# A nanobody against a SleB-domain cell wall hydrolase

Target, a cell wall hydrolase SleB domain-containing protein (possibly one domain of it): MLIQGAILCLAMNIYHEARGEPVKGQIAVGTVTMNRANWDVKEICPVVYAPKQFSWTSLHKHPHRHPPQHDKSWQRAQRLAQWIVEGKLADVTKGATFFHAHSARPAWRHAFQRTVVIGNHVFYASR

Starting nanobody: QVQLQESGGGLVQAGSSLRLACAATGSTSNIFAMGWYRQAPGKQRGMVAIITYTGSTGYADSVKGRFTISRDNAKNTVYLQMNSLKPEDTATYYCHAEDVLSSIRSSPEYNYWGQGTQVTVSS

Predicted complex (target, then binder):
Amino acid sequence: MLIQGAILCLAMNIYHEARGEPVKGQIAVGTVTMNRANWDVKEICPVVYAPKQFSWTSLHKHPHRHPPQHDKSWQRAQRLAQWIVEGKLADVTKGATFFHAHSARPAWRHAFQRTVVIGNHVFYASR
Amino acid sequence: QVQLQESGGGLVQAGSSLRLACAATGSTSNIFAMGWYRQAPGKQRGMVAIITYTGSTGYADSVKGRFTISRDNAKNTVYLQMNSLKPEDTATYYCHAEDVLSSIRSSPEYNYWGQGTQVTVSS
């Protein structure tokens, strides 16, 4: 898989999970994705699209269809994804690998350690 | 669209062990975590143990060190090994499965439940 394809998969995840979040929250979601991929470019697309990974892929009829190029949130997601893959942005999540909406109470949260709250997301890492 | 079938409950003496199993069938591809809850008469249903698809686990304080949750991914089955059973562990044990969508919103449709299996621990 080419690095540009991996950047687009990461940008899709940022867009769908965090486009309404502050920029720090968008970086956080992208970084969680990279932490799950162990910063391996070849694993980014599998991490984003595999079952159980991110809820938006189950909710959308066409989860591989890209947003319009004039969409400013999509443009930002692509820029952030590129900077994250290039290693230019700090991990603001303290090594988190999972998150949920602050209003949700998923049972799985009891299997992880809470690290930070950024925007409307609560972040978790392995113990 | 997800069916959960428990097995392994029964009547045992205090200090004994039991092993519960729960097999998941149907549309299981989006199940993020599975686990066990229990409910004694007059009490609310409470979490006992949970295991995620990554193998991470969590336990209620009352069972830590005595109960172990595990999973067999090939069979979509989770197990609860219950050691050093006490009369306080007497309850109906329910298998639980949690859809990935539960991370967005708490909702009954993102949570699947088995019918329950009775565990009774006599003194």

The site includes the target's aromatic F98, W108 and F112, its loop from P51 to F54, and the helix that follows. The nanobody sets CDR1 and CDR2 against the aromatic patch, while CDR3 reaches from target S55 to the stretch between target H100 and W108. Numbering is sequential along each chain, with no antibody scheme.

All structures here are computed, and every effect on binding is a prediction drawn from them, not a measurement. Each variant is compared with the parent sequence, meaning the best design so far. Residues belong to the nanobody unless marked as the target's.

## Around target F98, W108 and F112

What happens with T28Q in CDR1 plus S56I and T57F in CDR2?

Prediction: The variant ranks worse and is dropped. Positions 28 and 57 only graze the target before and after. I56 keeps the serine's contact with target F112 and adds target A111, but Y53 and T54 leave target F98, and the backbone hydrogen bond to target K52 passes from S29 to I31. The lost packing may outweigh the new contact, though no single edit can be blamed.

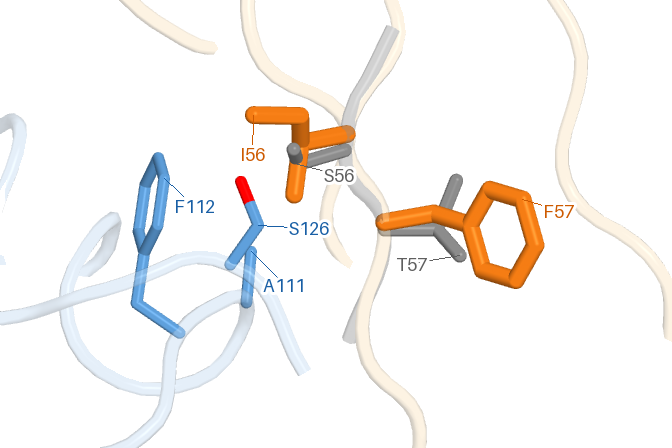
S56I and T57F near target A111, F112 and S126, with old side chains in gray, new ones in orange and target residues in blue. These views use one predicted model apiece and draw its polar contacts as dashes; some don't hold up in repeat predictions, and the text doesn't count them.

How does S103W in CDR3 fare?

Prediction: It is far inferior by the score. In the parent sequence, S103 rests on target H100, pairs backbone to backbone with target A101 and hydrogen-bonds to target W108. The tryptophan variant cannot be placed reliably, which suggests that this snug, polar spot has no room for a large ring system.

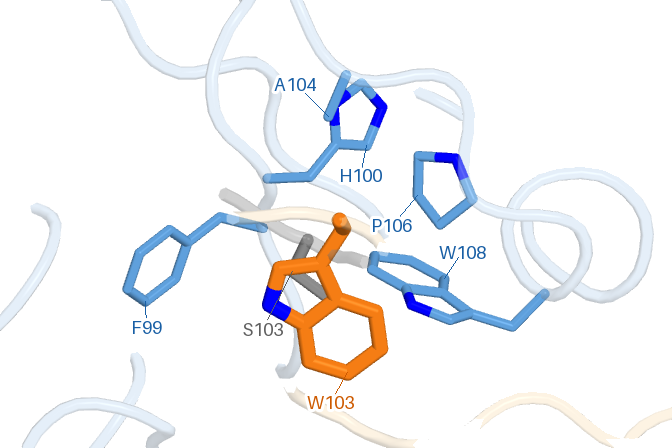
S103W with target F99, H100, A104, P106 and W108.

What about F32R in CDR1 together with T52F and S56F in CDR2?

Prediction: This variant is predicted to bind much more weakly, and the modeling finds no convincing arrangement for it. F32 normally lies against target F98 and W108, and both T52 and S56 meet target F112. A charge and two new rings may overload this largely nonpolar patch, but their effects cannot be separated.

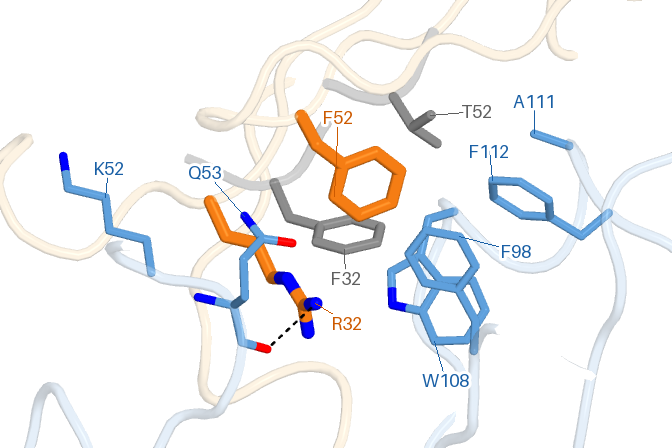
F32R and T52F beside target K52, F98, W108 and F112.

What does T52R do alone?

Prediction: It brings a large predicted loss. The compact threonine sits against target F112, whereas arginine leaves the binding mode uncertain. A long, charged side chain is probably hard to accommodate among the target's aromatic rings.

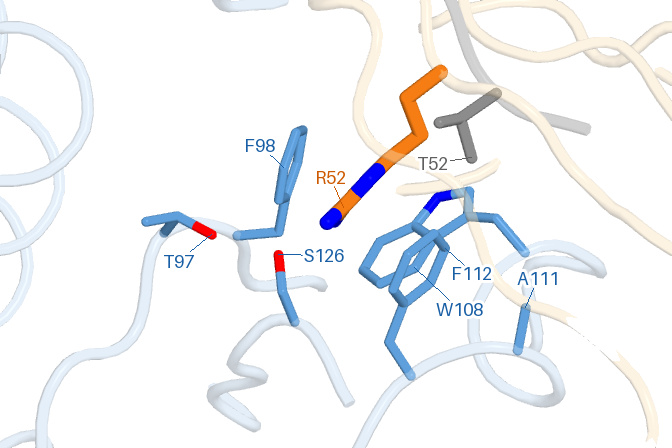
T52R with target F98, W108, F112 and S126.

How do F32M and the CDR3 edit H96L compare with the parent sequence?

Prediction: They rank about level with it and are not kept. M32 covers target F98 and W108 as phenylalanine does, so a flexible hydrophobic chain can apparently stand in for the ring. Position 96 still only brushes target A107. Nearby, Y37 picks up target A107, and I50 trades target W108 for target H110 and A111.

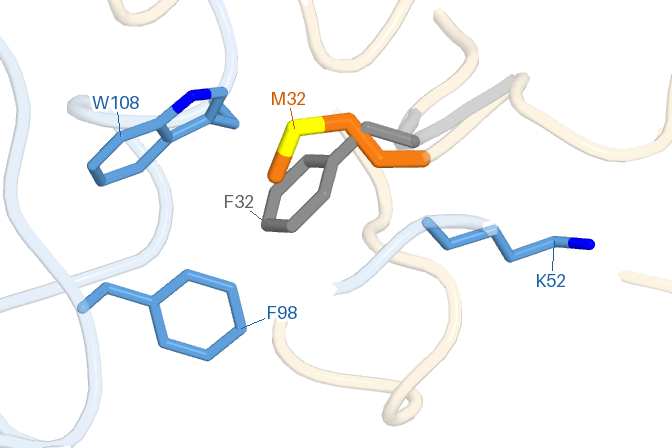
F32M beside target K52, F98 and W108.

What follows from combining F32W, T52S and the CDR3 edit S106Y?

Prediction: The combination ranks far worse. W32 adds target K52 and Q53 to the old aromatic contacts, and S52 still meets target F112. However, Y106 lacks the serine's hydrogen bond to the backbone of target R105, Y53 leaves target F98, and I50 slides from target W108 to H110. The broader reach of W32 does not appear to make up for these changes.

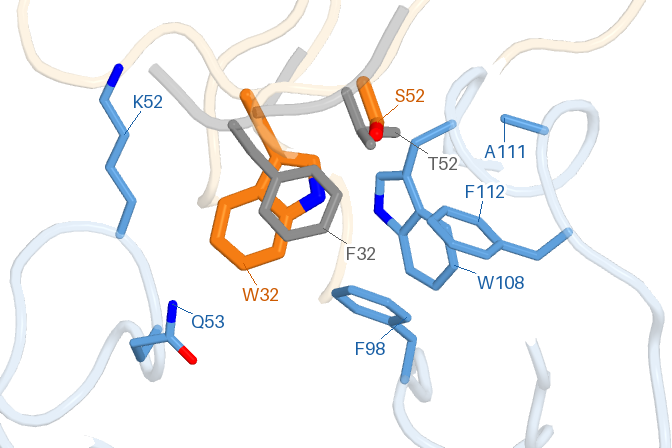
F32W and T52S with target K52, Q53, F98, W108 and F112.

## CDR3 near target S55

What is the effect of I31Y in CDR1 with L101R and S102A in CDR3?

Prediction: Predicted binding is much weaker. Positions 31 and 102 remain marginal contacts, but R101 abandons the leucine's place on target S55 and L59 for target R36 and Q53. The nanobody shifts, with V100 replacing F32 on target F98 and W108. Two arginines side by side may be unfavorable, although the other edits could also drive the move.

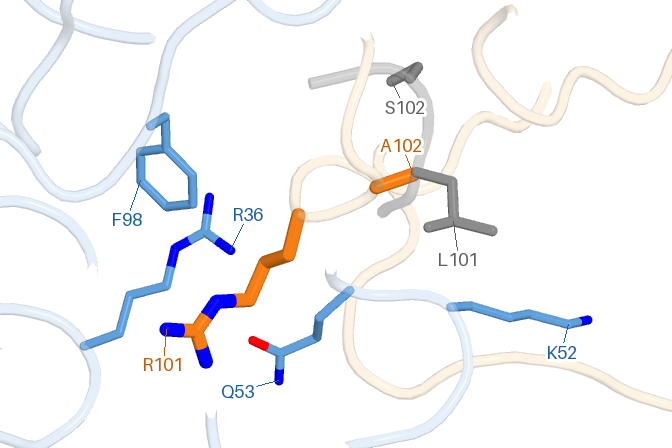
L101R and S102A near target R36, K52, Q53 and F98, with the old binder laid onto the new pose.

And L101E on its own?

Prediction: The variant is superior by the score, so E101 enters the parent sequence. Glutamate gives up target L59 but stays against target S55 and forms a hydrogen bond with it. A carboxylate can accept a bond from serine, as leucine cannot, which plausibly explains the gain. I50 also moves from target W108 to H110.

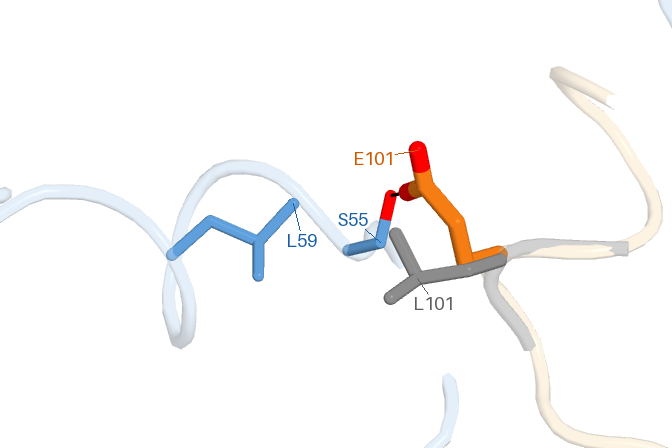
L101E beside target S55 and L59.

## From the target's K52 loop to its A107 helix

How does the design respond to A33H in CDR1 with I50M and G58S in CDR2?

Prediction: It ranks far worse, with no dependable model of the complex. I50 normally rests on target A107 and H110, while A33 skims target W108 and G58 skims target H110 and A111. Enlarging two tiny residues and lengthening a third may crowd this helix.

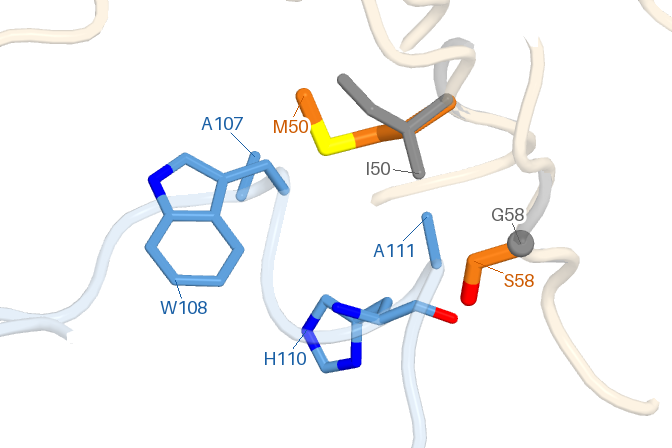
I50M and G58S near target A107, W108, H110 and A111, with the variant laid onto the earlier design's pose.

What if the only edit is F32N?

Prediction: The result is a large predicted loss. Asparagine hardly reaches target W108 and leaves target F98. T52 gains contact with target W108, but T54 loses target F98 and E98 loses its hydrogen bond to the backbone of target W108. With these neighbors, removing the ring seems to leave the aromatic patch poorly covered.

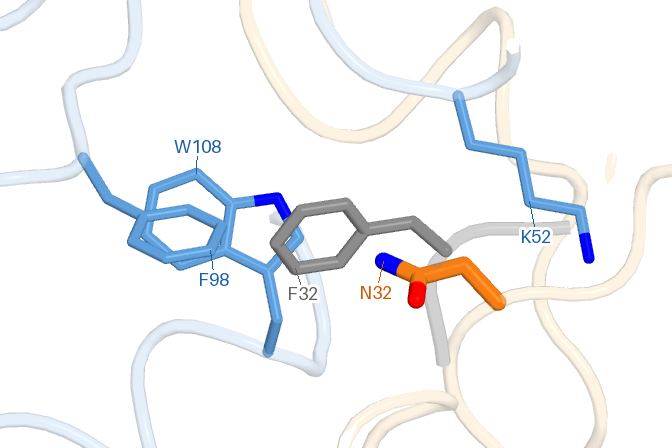
F32N with target K52, F98 and W108.

What does S102G do in CDR3?

Prediction: It is far inferior by the score. Serine makes only faint contact with target A104 and P106, and glycine equally faint contact elsewhere, so direct contacts explain little. Farther away, N30 loses a hydrogen bond to target S58, and Y53 and T54 come off target F98. Serine may help hold the loop in shape.

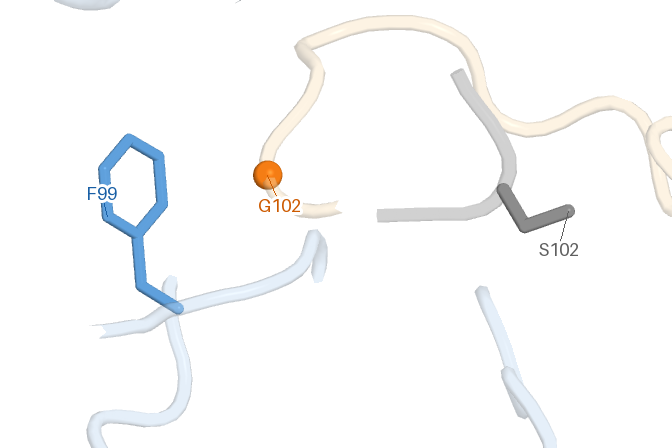
S102G near target F99, with the old binder laid onto the new pose.

How do I31Q and S56V perform together?

Prediction: The pair is predicted to bind much more weakly. V56 adds target A111 to the contact with target F112, while Q31 loses the isoleucine's slight touch on target K52. The nanobody changes position: D99 gains a salt bridge to target K52, but N30 loses its hydrogen bonds to target K52 and S58. Disturbing that CDR1 network may cost more than the salt bridge returns.

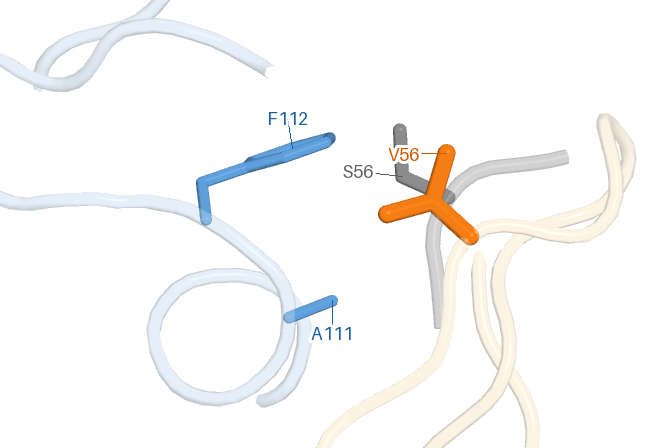
S56V beside target A111 and F112.

What comes of I50F?

Prediction: The design falls far down the ranking. Isoleucine fits against target A107 and H110, but phenylalanine yields no trustworthy placement. A rigid ring is probably too bulky for this spot on the helix.

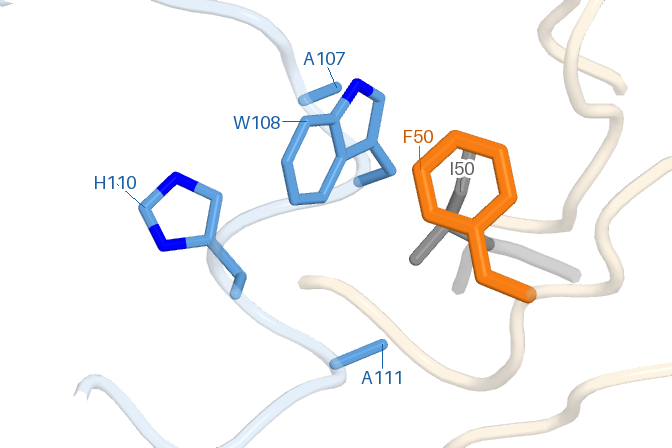
I50F with target A107, W108, H110 and A111.

What about N30D in CDR1 and E98D in CDR3?

Prediction: A large loss is predicted, and the complex cannot be modeled with confidence. N30 normally hydrogen-bonds to target S58 and the backbone of target K52, while E98 bonds to the backbone of target A107 and W108. Aspartate removes a hydrogen-bond donor at 30 and shortens the reach at 98. Either could be responsible.

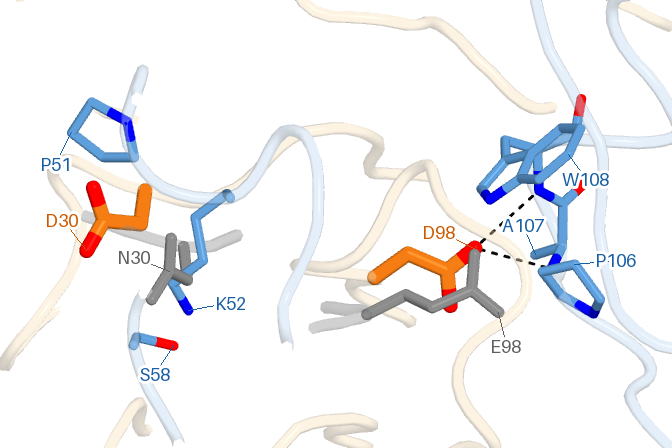
E98D and N30D with target K52, S58, P106, A107 and W108.

## CDR2 and the aromatic patch

How do S56N and the CDR3 edit I104V fare?

Prediction: This variant is predicted to bind more tightly, and both edits join the parent sequence. N56 keeps target F112, adds target A111 and hydrogen-bonds to target S126, while I50 loses target H110. Position 104 has the same light contacts either way. The new polar bond is a plausible source of the gain, but neither edit is tested alone.

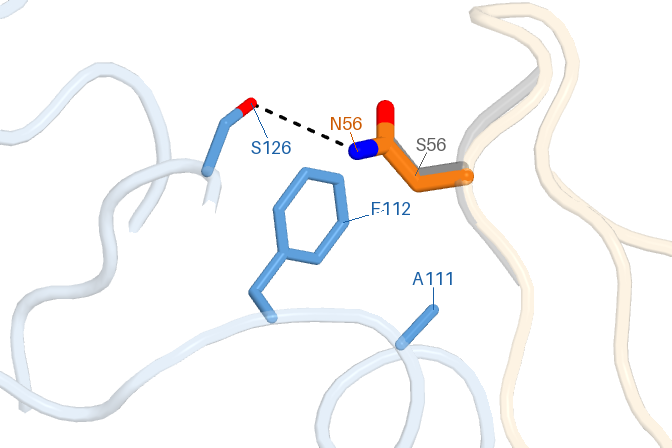
S56N beside target A111, F112 and S126.

What is the outcome of Y53M?

Prediction: It ranks far worse. Tyrosine lies against target K52 and F98 and hydrogen-bonds to target Q53, whereas methionine retains only target K52. S29 and N30 also lose bonds to that lysine, and T54 leaves target F98. With its ring and hydroxyl, tyrosine seems to link the target's aromatic patch and polar loop.

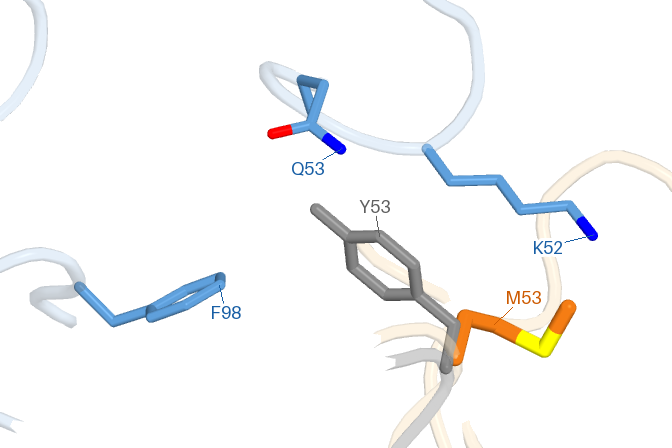
Y53M with target K52, Q53 and F98.

What happens when T52V accompanies S102G?

Prediction: The variant is far inferior by the score. V52 adds target W108 to its contact with target F112, and G102 only grazes target P106. Despite some new contacts, N56 loses target A111 and S126, and S103 comes off target H100. S102G is the likelier culprit, given its large loss when made alone in an earlier parent sequence.

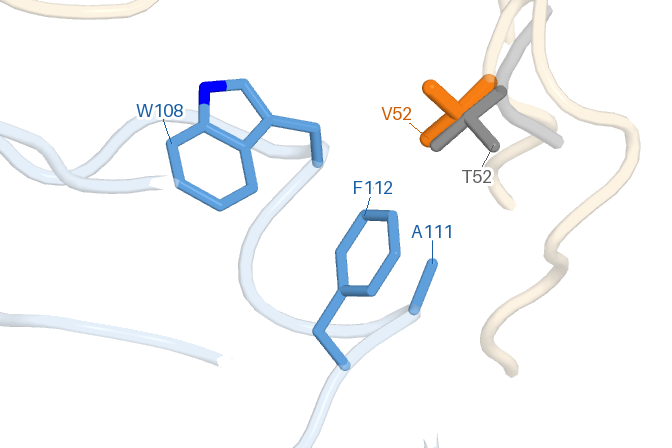
T52V beside target W108, A111 and F112.

What do F32N, I50V and T52V do together?

Prediction: They give a predicted gain and are all carried forward. N32 exchanges target F98 and W108 for target K52, and V52 now covers target F98, W108 and F112. V50 touches target H110 as well as A107, while N56 loses target A111. Valine matches threonine in size but has no hydroxyl, so it may take over the phenylalanine's nonpolar role. That would explain why F32N is tolerated here, though the three edits share the credit.

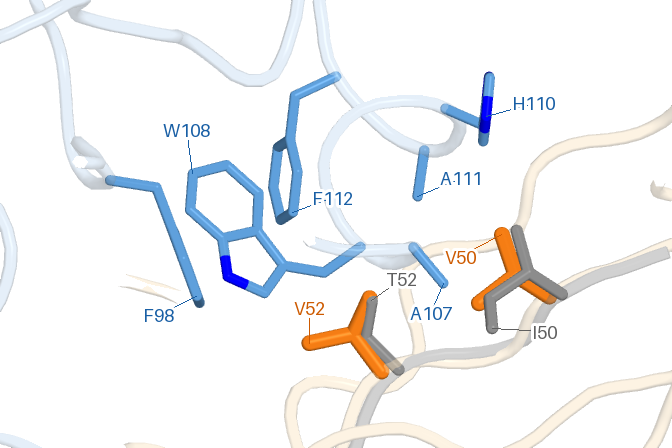
I50V and T52V with target F98, A107, W108, H110 and F112.

## The whole interface

The best design carries F32N, I50V, T52V, S56N, L101E and I104V. It ranks far better than the start, and its interface is predicted with confidence.

Final sequence: QVQLQESGGGLVQAGSSLRLACAATGSTSNINAMGWYRQAPGKQRGMVAVIVYTGNTGYADSVKGRFTISRDNAKNTVYLQMNSLKPEDTATYYCHAEDVESSVRSSPEYNYWGQGTQVTVSS

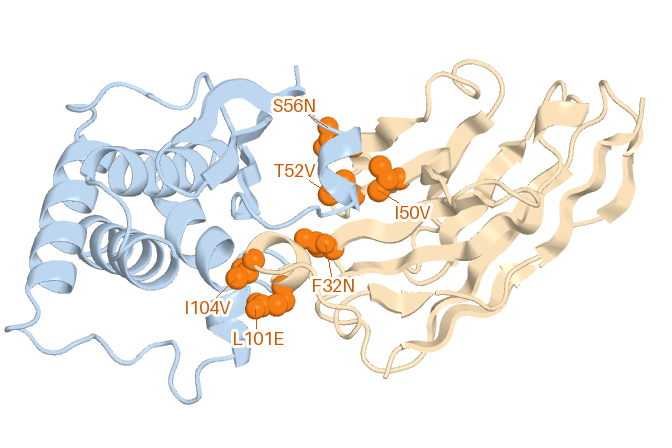
The final complex, with the target in pale blue, the nanobody in pale orange and side chains that differ from the start as orange spheres.

The predictions favor nonpolar cover for target F98, W108 and F112, supplied by F32 with T52, or by V52 when position 32 is asparagine. They favor a compact, branched residue at 50 against target A107 and H110, and tyrosine at 53 between target F98 and Q53. Asparagine at 56 accompanies a gain, although its bond to target S126 is not among the final contacts.

Around this patch, the models favor precise hydrogen bonds: S29, N30 and I31 to target K52, E98 to the backbone of target A107 and W108, E101 to target S55, S103 to target A101 and W108, and S106 to target R105. They argue against large side chains at 50, 52 and 103, glycine at 102, methionine at 53, and removing F32 with nothing to take its place.